User: The target is UPF0125 protein Ga0061068_105152 from Pseudomonadota.

Target sequence: MAELRVDLVYAPAPGVIERVPLILPAGATVRDAVERSGILERHPDLRPSWERACSLFGRLVPPETPLADGDRVELTRPLIADPKAVRRRRARTPRDKNPEERTAP

Starting minibinder: SVFSRRAWADFVLIINAWAYYYIVHDDPVPLKKAIKAMAPGASDKTIDDLADRLGDAKSNEEIQAAFDDFYARVEEEVENQ

This is the structural model for those sequences.
């Protein structure tokens, strides 16, 4: 009888918000919202790690967390294991650092 | 508090997306602008510290800690205005 009105949201890119309004039965969990939303089919890169990237109102929660009416489930970005290494690979020209030749890996 | 529950959730969601952009493209400027726009009471130092921590985070726990610290610092900064 009782139903929950829940939003699932994900920002796949800056300035882009995908919002899925959901009607779920009482007792539904974060996992139920994620699975019902279809978000993992639309963004398959979330499948390996989404269970560790769920939040309610900005606070990380396990997927088994029960939902309340009016809850907003957020999926956060996939984790980057070494963000400094990613940025260094995209660094601009080598003359910013050492005019001598940089050793290629 | 400075953020309602809904506004805080929006902040975290949007700023995380800009942090990802920063990591991938090595460009923190849109991230810092977004933080300032959504939290105008935050000092430049508090904004810079959040951006740096999000850009360097290696776990979801580190990300949450960075946001929690930002929340507490902005609460204090606005309260003292």
């Amino acid at each position: 009888m009782a139903e929950l009105r829940v939003d699932l949201v994900y920002a796949p890119a800056p300035g882009v918000i995908e919002r899925v309004p959901l009607i779920l039965p009482a007792g539904a969990t974060v996992r139920d919202a994620v699975e019902r939303s279809g978000i993992l089919e639309r963004h398959p890169d979330l499948r390996p790690s989404w269970e560790r990237a769920c939040s309610l109102f900005g606070r990380l929660v396990p997927p088994e967390t029960p939902l309340a009416d009016g809850d907003r489930v957020e999926l956060t970005r996939p984790l980057i294991a070494d963000p400094k290494a990613v940025r260094r690979r995209r660094a601009r020209t080598p003359r910013d650092k050492n005019p001598e030749e940089r050793t290629a890996p | 508090s400075v953020f309602s529950r809904r506004a805080w959730a929006d902040f975290v969601l949007i700023i995380n997306a800009w942090a990802y952009y920063y990591i991938v493209h090595d460009d923190p400027v849109p991230l810092k602008k977004a933080i300032k726009a959504m939290a105008p009471g935050a000092s430049d130092k508090t904004i810079d510290d959040l951006a740096d921590r999000l850009g360097d985070a290696k776990s979801n726990e580190e990300i949450q800690a960075a946001f929690d610290d930002f929340y507490a610092r902005v609460e204090e900064e606005v309260e003292n205005q």

Expert: All structures and binding effects here are computed estimates, untested by experiment.

User: How would A9V change the binder's engagement with the target?

Expert: It greatly weakens predicted engagement. Binder Ala9, in helix 1, rests against target Phe57, and with valine the complex cannot be modeled reliably. The branched side chain may be too bulky there.

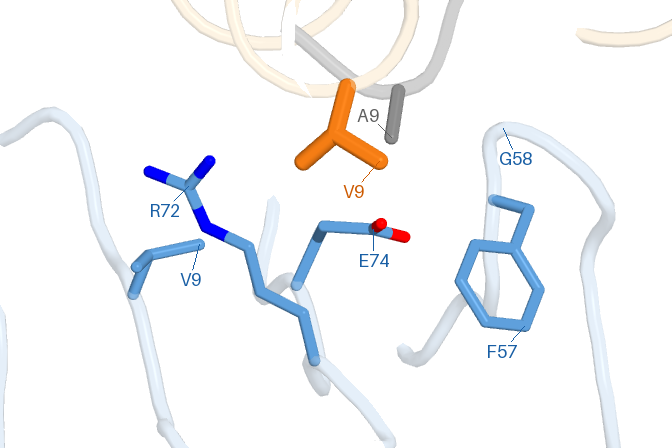
A9V near target Phe57 and Arg72, with the old side chain gray, the new one orange and target residues blue. Only one of the repeated predictions is pictured each time, with dashes for its possible hydrogen bonds; the text goes by what most predictions agree on, which may be fewer bonds.

User: Should N60P be considered a gain-of-binding variant?

Expert: Yes, it gains predicted binding and becomes the baseline. In helix 4, binder Asn60 hydrogen-bonds to the backbone of target Arg52 and touches target Leu60. Proline gives up that bond but lies against the target's Arg52, Leu60 and Leu79. Its rigid, nonpolar ring plausibly suits these leucines better than an amide does.

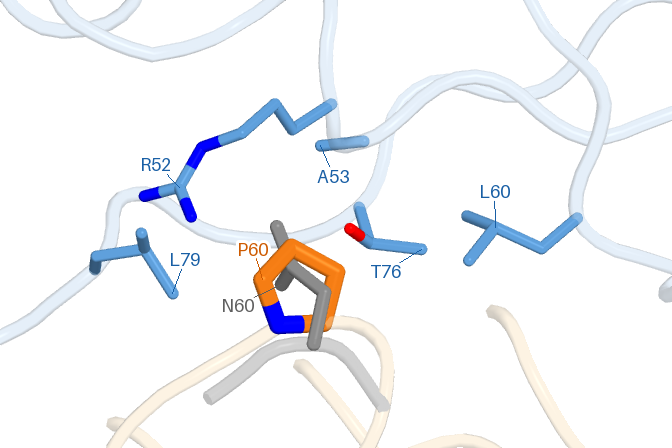
N60P among target Arg52, Leu60 and Leu79.

User: A9W: keep or toss, binding-wise?

Expert: Toss; modeled binding worsens sharply. Tryptophan still touches target Phe57 and hydrogen-bonds to its backbone, but alanine's backbone bond to target Arg72 disappears, and binder Arg5 loses Phe57. As with valine, crowding seems likely.

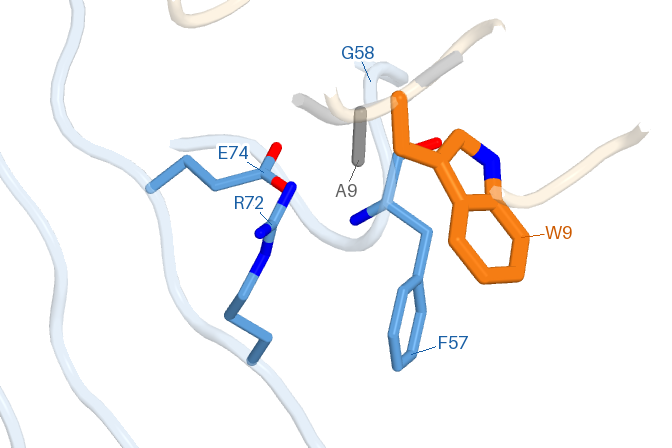
A9W near target Phe57, Gly58 and Arg72.

User: How would G55W/S59F change engagement?

Expert: Predicted engagement is much weaker. In helix 3, tryptophan leans on target Arg87, which glycine only grazes. The loop phenylalanine loses serine's faint contact with target Leu79 and finds no stable partner. An exposed aromatic ring could be costly, but neither substitution is tested alone.

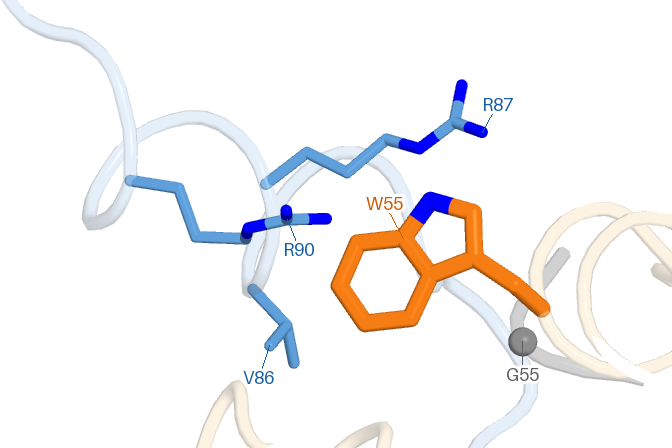
G55W beside target Val86, Arg87 and Arg90.

User: Is D56P/A57I a gain-of-binding candidate?

Expert: No, it loses predicted binding. Proline trades aspartate's light contact with target Arg87 for one with Leu79, while isoleucine reaches target Ile80 and Val86 from a previously unengaged loop position. The binder shifts: its Tyr20 and Ile23 lose target Ile80, and its Leu13 loses target Ile17. Proline may distort helix 3, outweighing the added contacts.

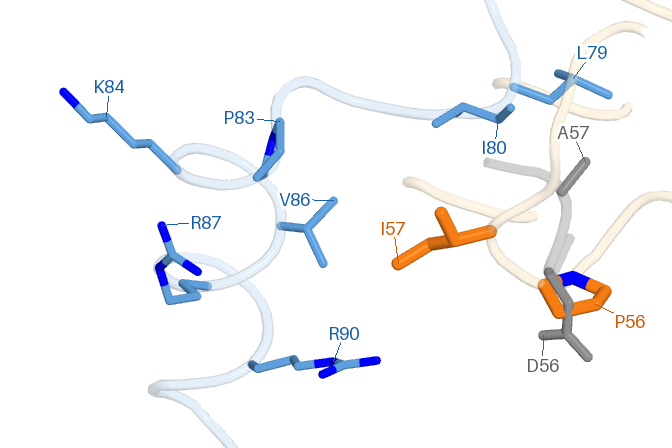
D56P/A57I near target Leu79, Ile80, Val86 and Arg87.

User: N16Q/W18Y/I23R: keep or toss?

Expert: Keep; predicted binding improves, making this the baseline. Along helix 1, glutamine meets target Thr76 more fully than asparagine, tyrosine preserves tryptophan's contact with target Pro14, and arginine only skims target Leu79 and Ile80, where isoleucine sits against Ile80. Binder Ala17 and Tyr21 gain target Ala11 and Pro14, respectively, though binder Leu13 loses target Ile17. The helix may sit better overall, but no single substitution can take the credit.

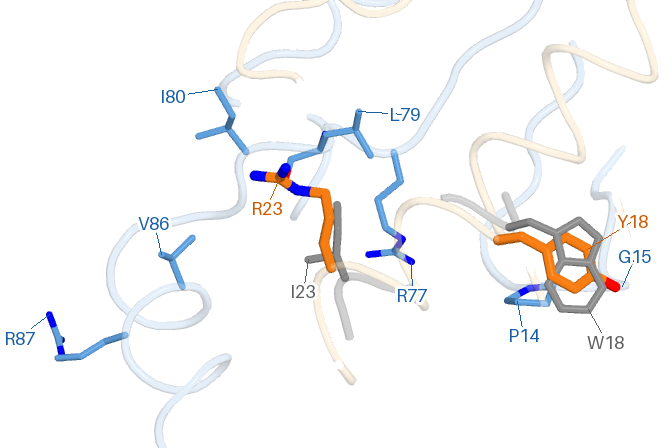
W18Y and I23R with target Pro14, Leu79 and Ile80.

User: What would D68N do to engagement?

Expert: It weakens modeled engagement. Binder Asp68, in helix 4, forms a salt bridge with target Arg59, whereas asparagine makes no lasting contact. Their sizes are similar, so the missing negative charge is the likely cause.

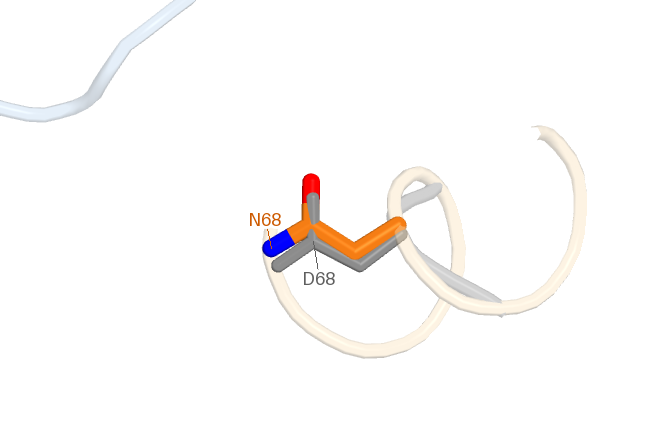
D68N, with the old binder laid onto the new pose and no target residue close enough to draw.

User: Should V12R/R23F count as gaining binding?

Expert: No, predicted binding falls steeply. Arginine retains valine's contact with target Gly58 and adds a hydrogen bond to its backbone. Phenylalanine settles against target Leu79, Ile80 and Val86, replacing the glancing contacts of binder Arg23. These apparent gains do not explain the loss.

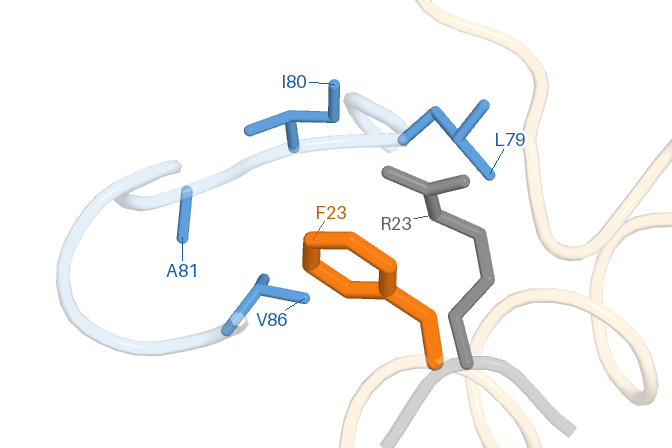
R23F near target Leu79, Ile80 and Val86.

User: A17S/K58R: keep or toss, binding-wise?

Expert: Either. Predicted binding is about the same, so the baseline stays. Serine touches target Ala11, Ala13 and Pro14 just as alanine does, suggesting that another small residue fits. In the binder's loop, arginine merely brushes target Leu79, while lysine has no regular partner.

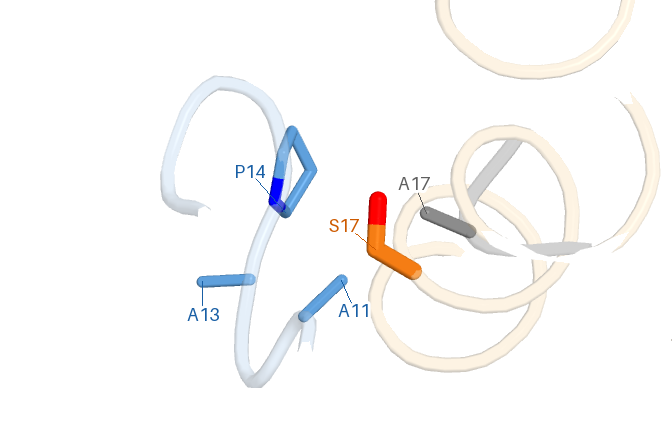
A17S beside target Ala11, Ala13 and Pro14.

User: How would D10E/Q64E change engagement?

Expert: It is predicted to weaken greatly. Binder Glu10 keeps aspartate's salt bridge to target Arg72. Binder Glu64 keeps glutamine's hydrogen bond to the target's Leu60 backbone and adds a salt bridge to its Arg59. Binder Glu61 loses target Leu60, but the contacts offer little explanation for so large a drop.

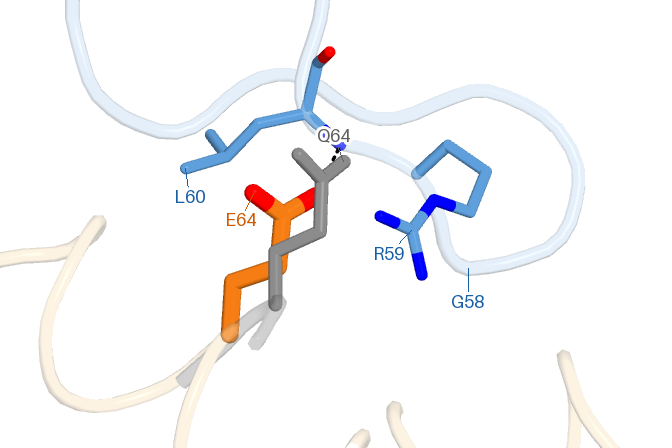
Q64E near target Gly58, Arg59 and Leu60.

User: Is R6M/R23I/I63E a gain-of-binding variant?

Expert: No, modeled binding is roughly neutral, and the baseline stands. Methionine removes a positive charge near target Arg72 and touches target Phe57. Binder Ile23 meets target Pro83 instead of skimming Leu79 and Ile80, while binder Glu63 loses most of isoleucine's contact with target Leu79. Relief of repulsion may offset poorer nonpolar packing.

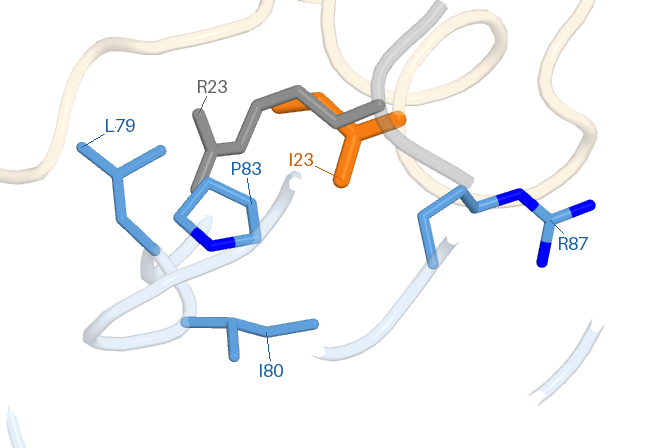
R23I near target Leu79, Ile80 and Pro83.

User: A9L/L13Y/I14L: keep or toss?

Expert: Toss; expected binding is far worse. In the baseline, binder Ala9 meets target Phe57, binder Leu13 covers target Val9, Tyr10 and Ala11, and binder Ile14 touches target Ile17. The candidate has no dependable placement. Crowding would fit the other enlargements of Ala9, though all three substitutions could contribute.

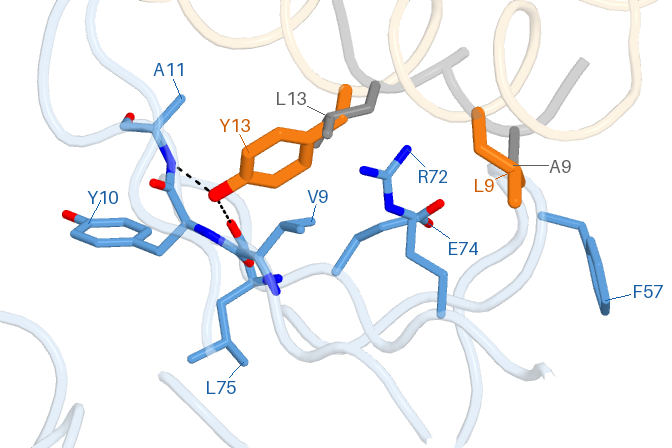
A9L and L13Y with target Val9, Tyr10, Ala11 and Phe57.

User: How would R6M/Q16N affect engagement?

Expert: It strengthens predicted engagement and becomes the baseline. Binder Arg6 sits near the like-charged target Arg72, whereas methionine nestles against both that residue and target Phe57. The restored asparagine keeps glutamine's contact with target Thr76, and binder Leu13 regains target Ile17. Replacing repulsion with packing is a plausible benefit, although R6M is never tested alone.

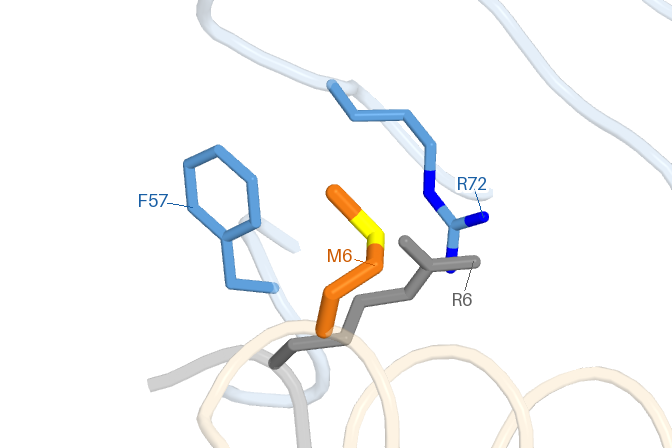
R6M beside target Phe57 and Arg72.

User: Should V12D/V24K/A57L be considered a gain-of-binding candidate?

Expert: No, it loses heavily in predicted binding. Beforehand, binder Val12 lies on target Gly58, binder Val24 has no consistent partner, and binder Ala57 grazes target Leu79. No trustworthy complex emerges afterward. Burying aspartate's charge against the glycine could be costly, but its share is unknown.

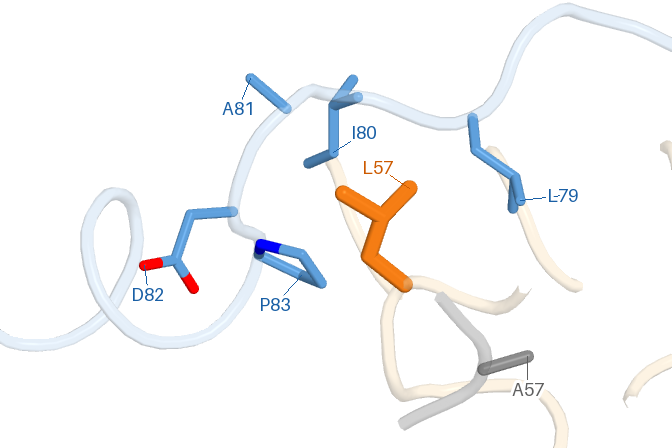
A57L near target Leu79 and Ile80, with the variant laid onto the earlier design's pose.

User: W8R/Y18W: keep or toss?

Expert: Toss; computed binding worsens greatly. Arginine loses binder Trp8's light contacts with target Phe57 and Gly58, while either ring at binder position 18 touches target Pro14. Binder Ala17 also loses target Ala13, and binder Glu61 loses its salt bridge to target Arg52. Earlier baselines tolerate Trp18, so W8R is the likelier cause, though it is not isolated.

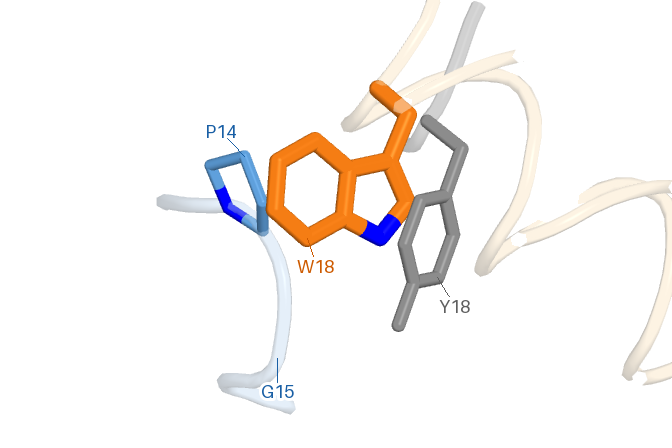
Y18W beside target Pro14 and Gly15.

User: How would R23K/P60L change engagement?

Expert: Modeled engagement is far weaker. Lysine touches target Ile80 where arginine touches Leu79. Leucine reaches target Ala53, Leu60, Thr76 and Leu79 but gives up proline's contact with Arg52. Binder Ala17 and Glu61 lose target Pro14 and Leu60, respectively, so the added local contacts may disturb the wider fit.

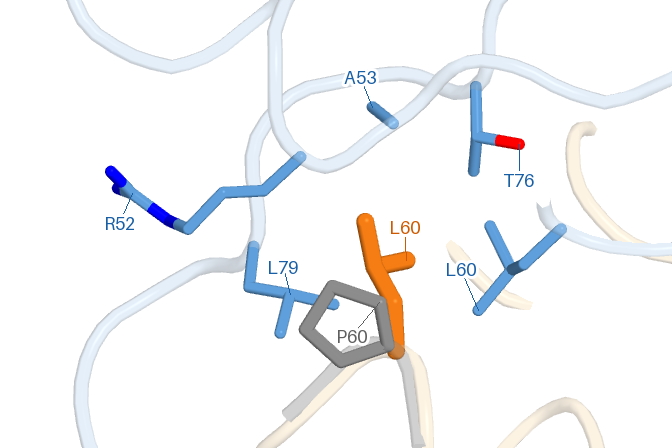
P60L among target Arg52, Ala53, Leu60, Thr76 and Leu79.

User: Which design is best overall, and what does this target want?

Expert: The best carries R6M/W18Y/I23R/N60P and is predicted to bind far better than the start.

Its sequence: SVFSRMAWADFVLIINAYAYYYRVHDDPVPLKKAIKAMAPGASDKTIDDLADRLGDAKSPEEIQAAFDDFYARVEEEVENQ

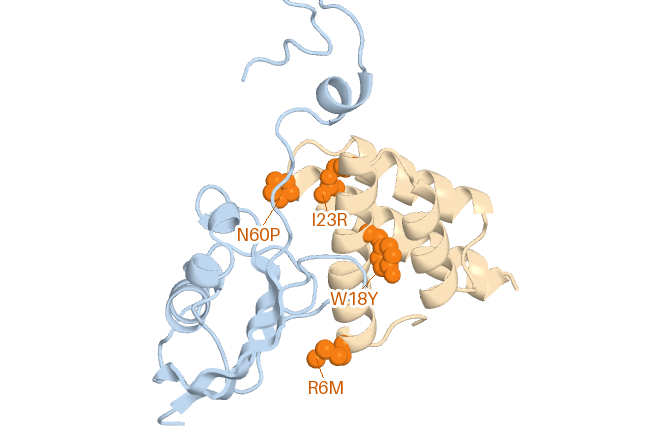
The final complex, with the target pale blue, the binder pale orange and side chains that differ from the start as orange spheres.

The predictions favor an interface carried by binder helices 1 and 4. In helix 1, they favor uncharged Met6 and small Ala9 against target Phe57, with binder Asp10 pairing with target Arg72. The binder's nonpolar Val12, Leu13 and Ile14 cover the target's Gly58, Val9 to Ala11, and Ile17. A small residue at binder position 17 and aromatic rings at 18 and 21 surround target Pro14, while binder Asn16 and Tyr20 meet target Thr76 and Arg77.

In helix 4, they favor compact Pro60 against target Arg52 and Leu60, nonpolar binder Ile63 on target Leu79, and binder Gln64 bonded to the target's Leu60 backbone. Acidic binder residues at 61 and 68 complement target Arg52 and Arg59.

They argue against enlarging binder Ala9 or neutralizing Asp68. Less certainly, because the substitutions come in combinations, they disfavor charge at binder positions 8 and 12, proline at 56 and leucine at 60. Extra local contacts alone are a poor guide to predicted binding.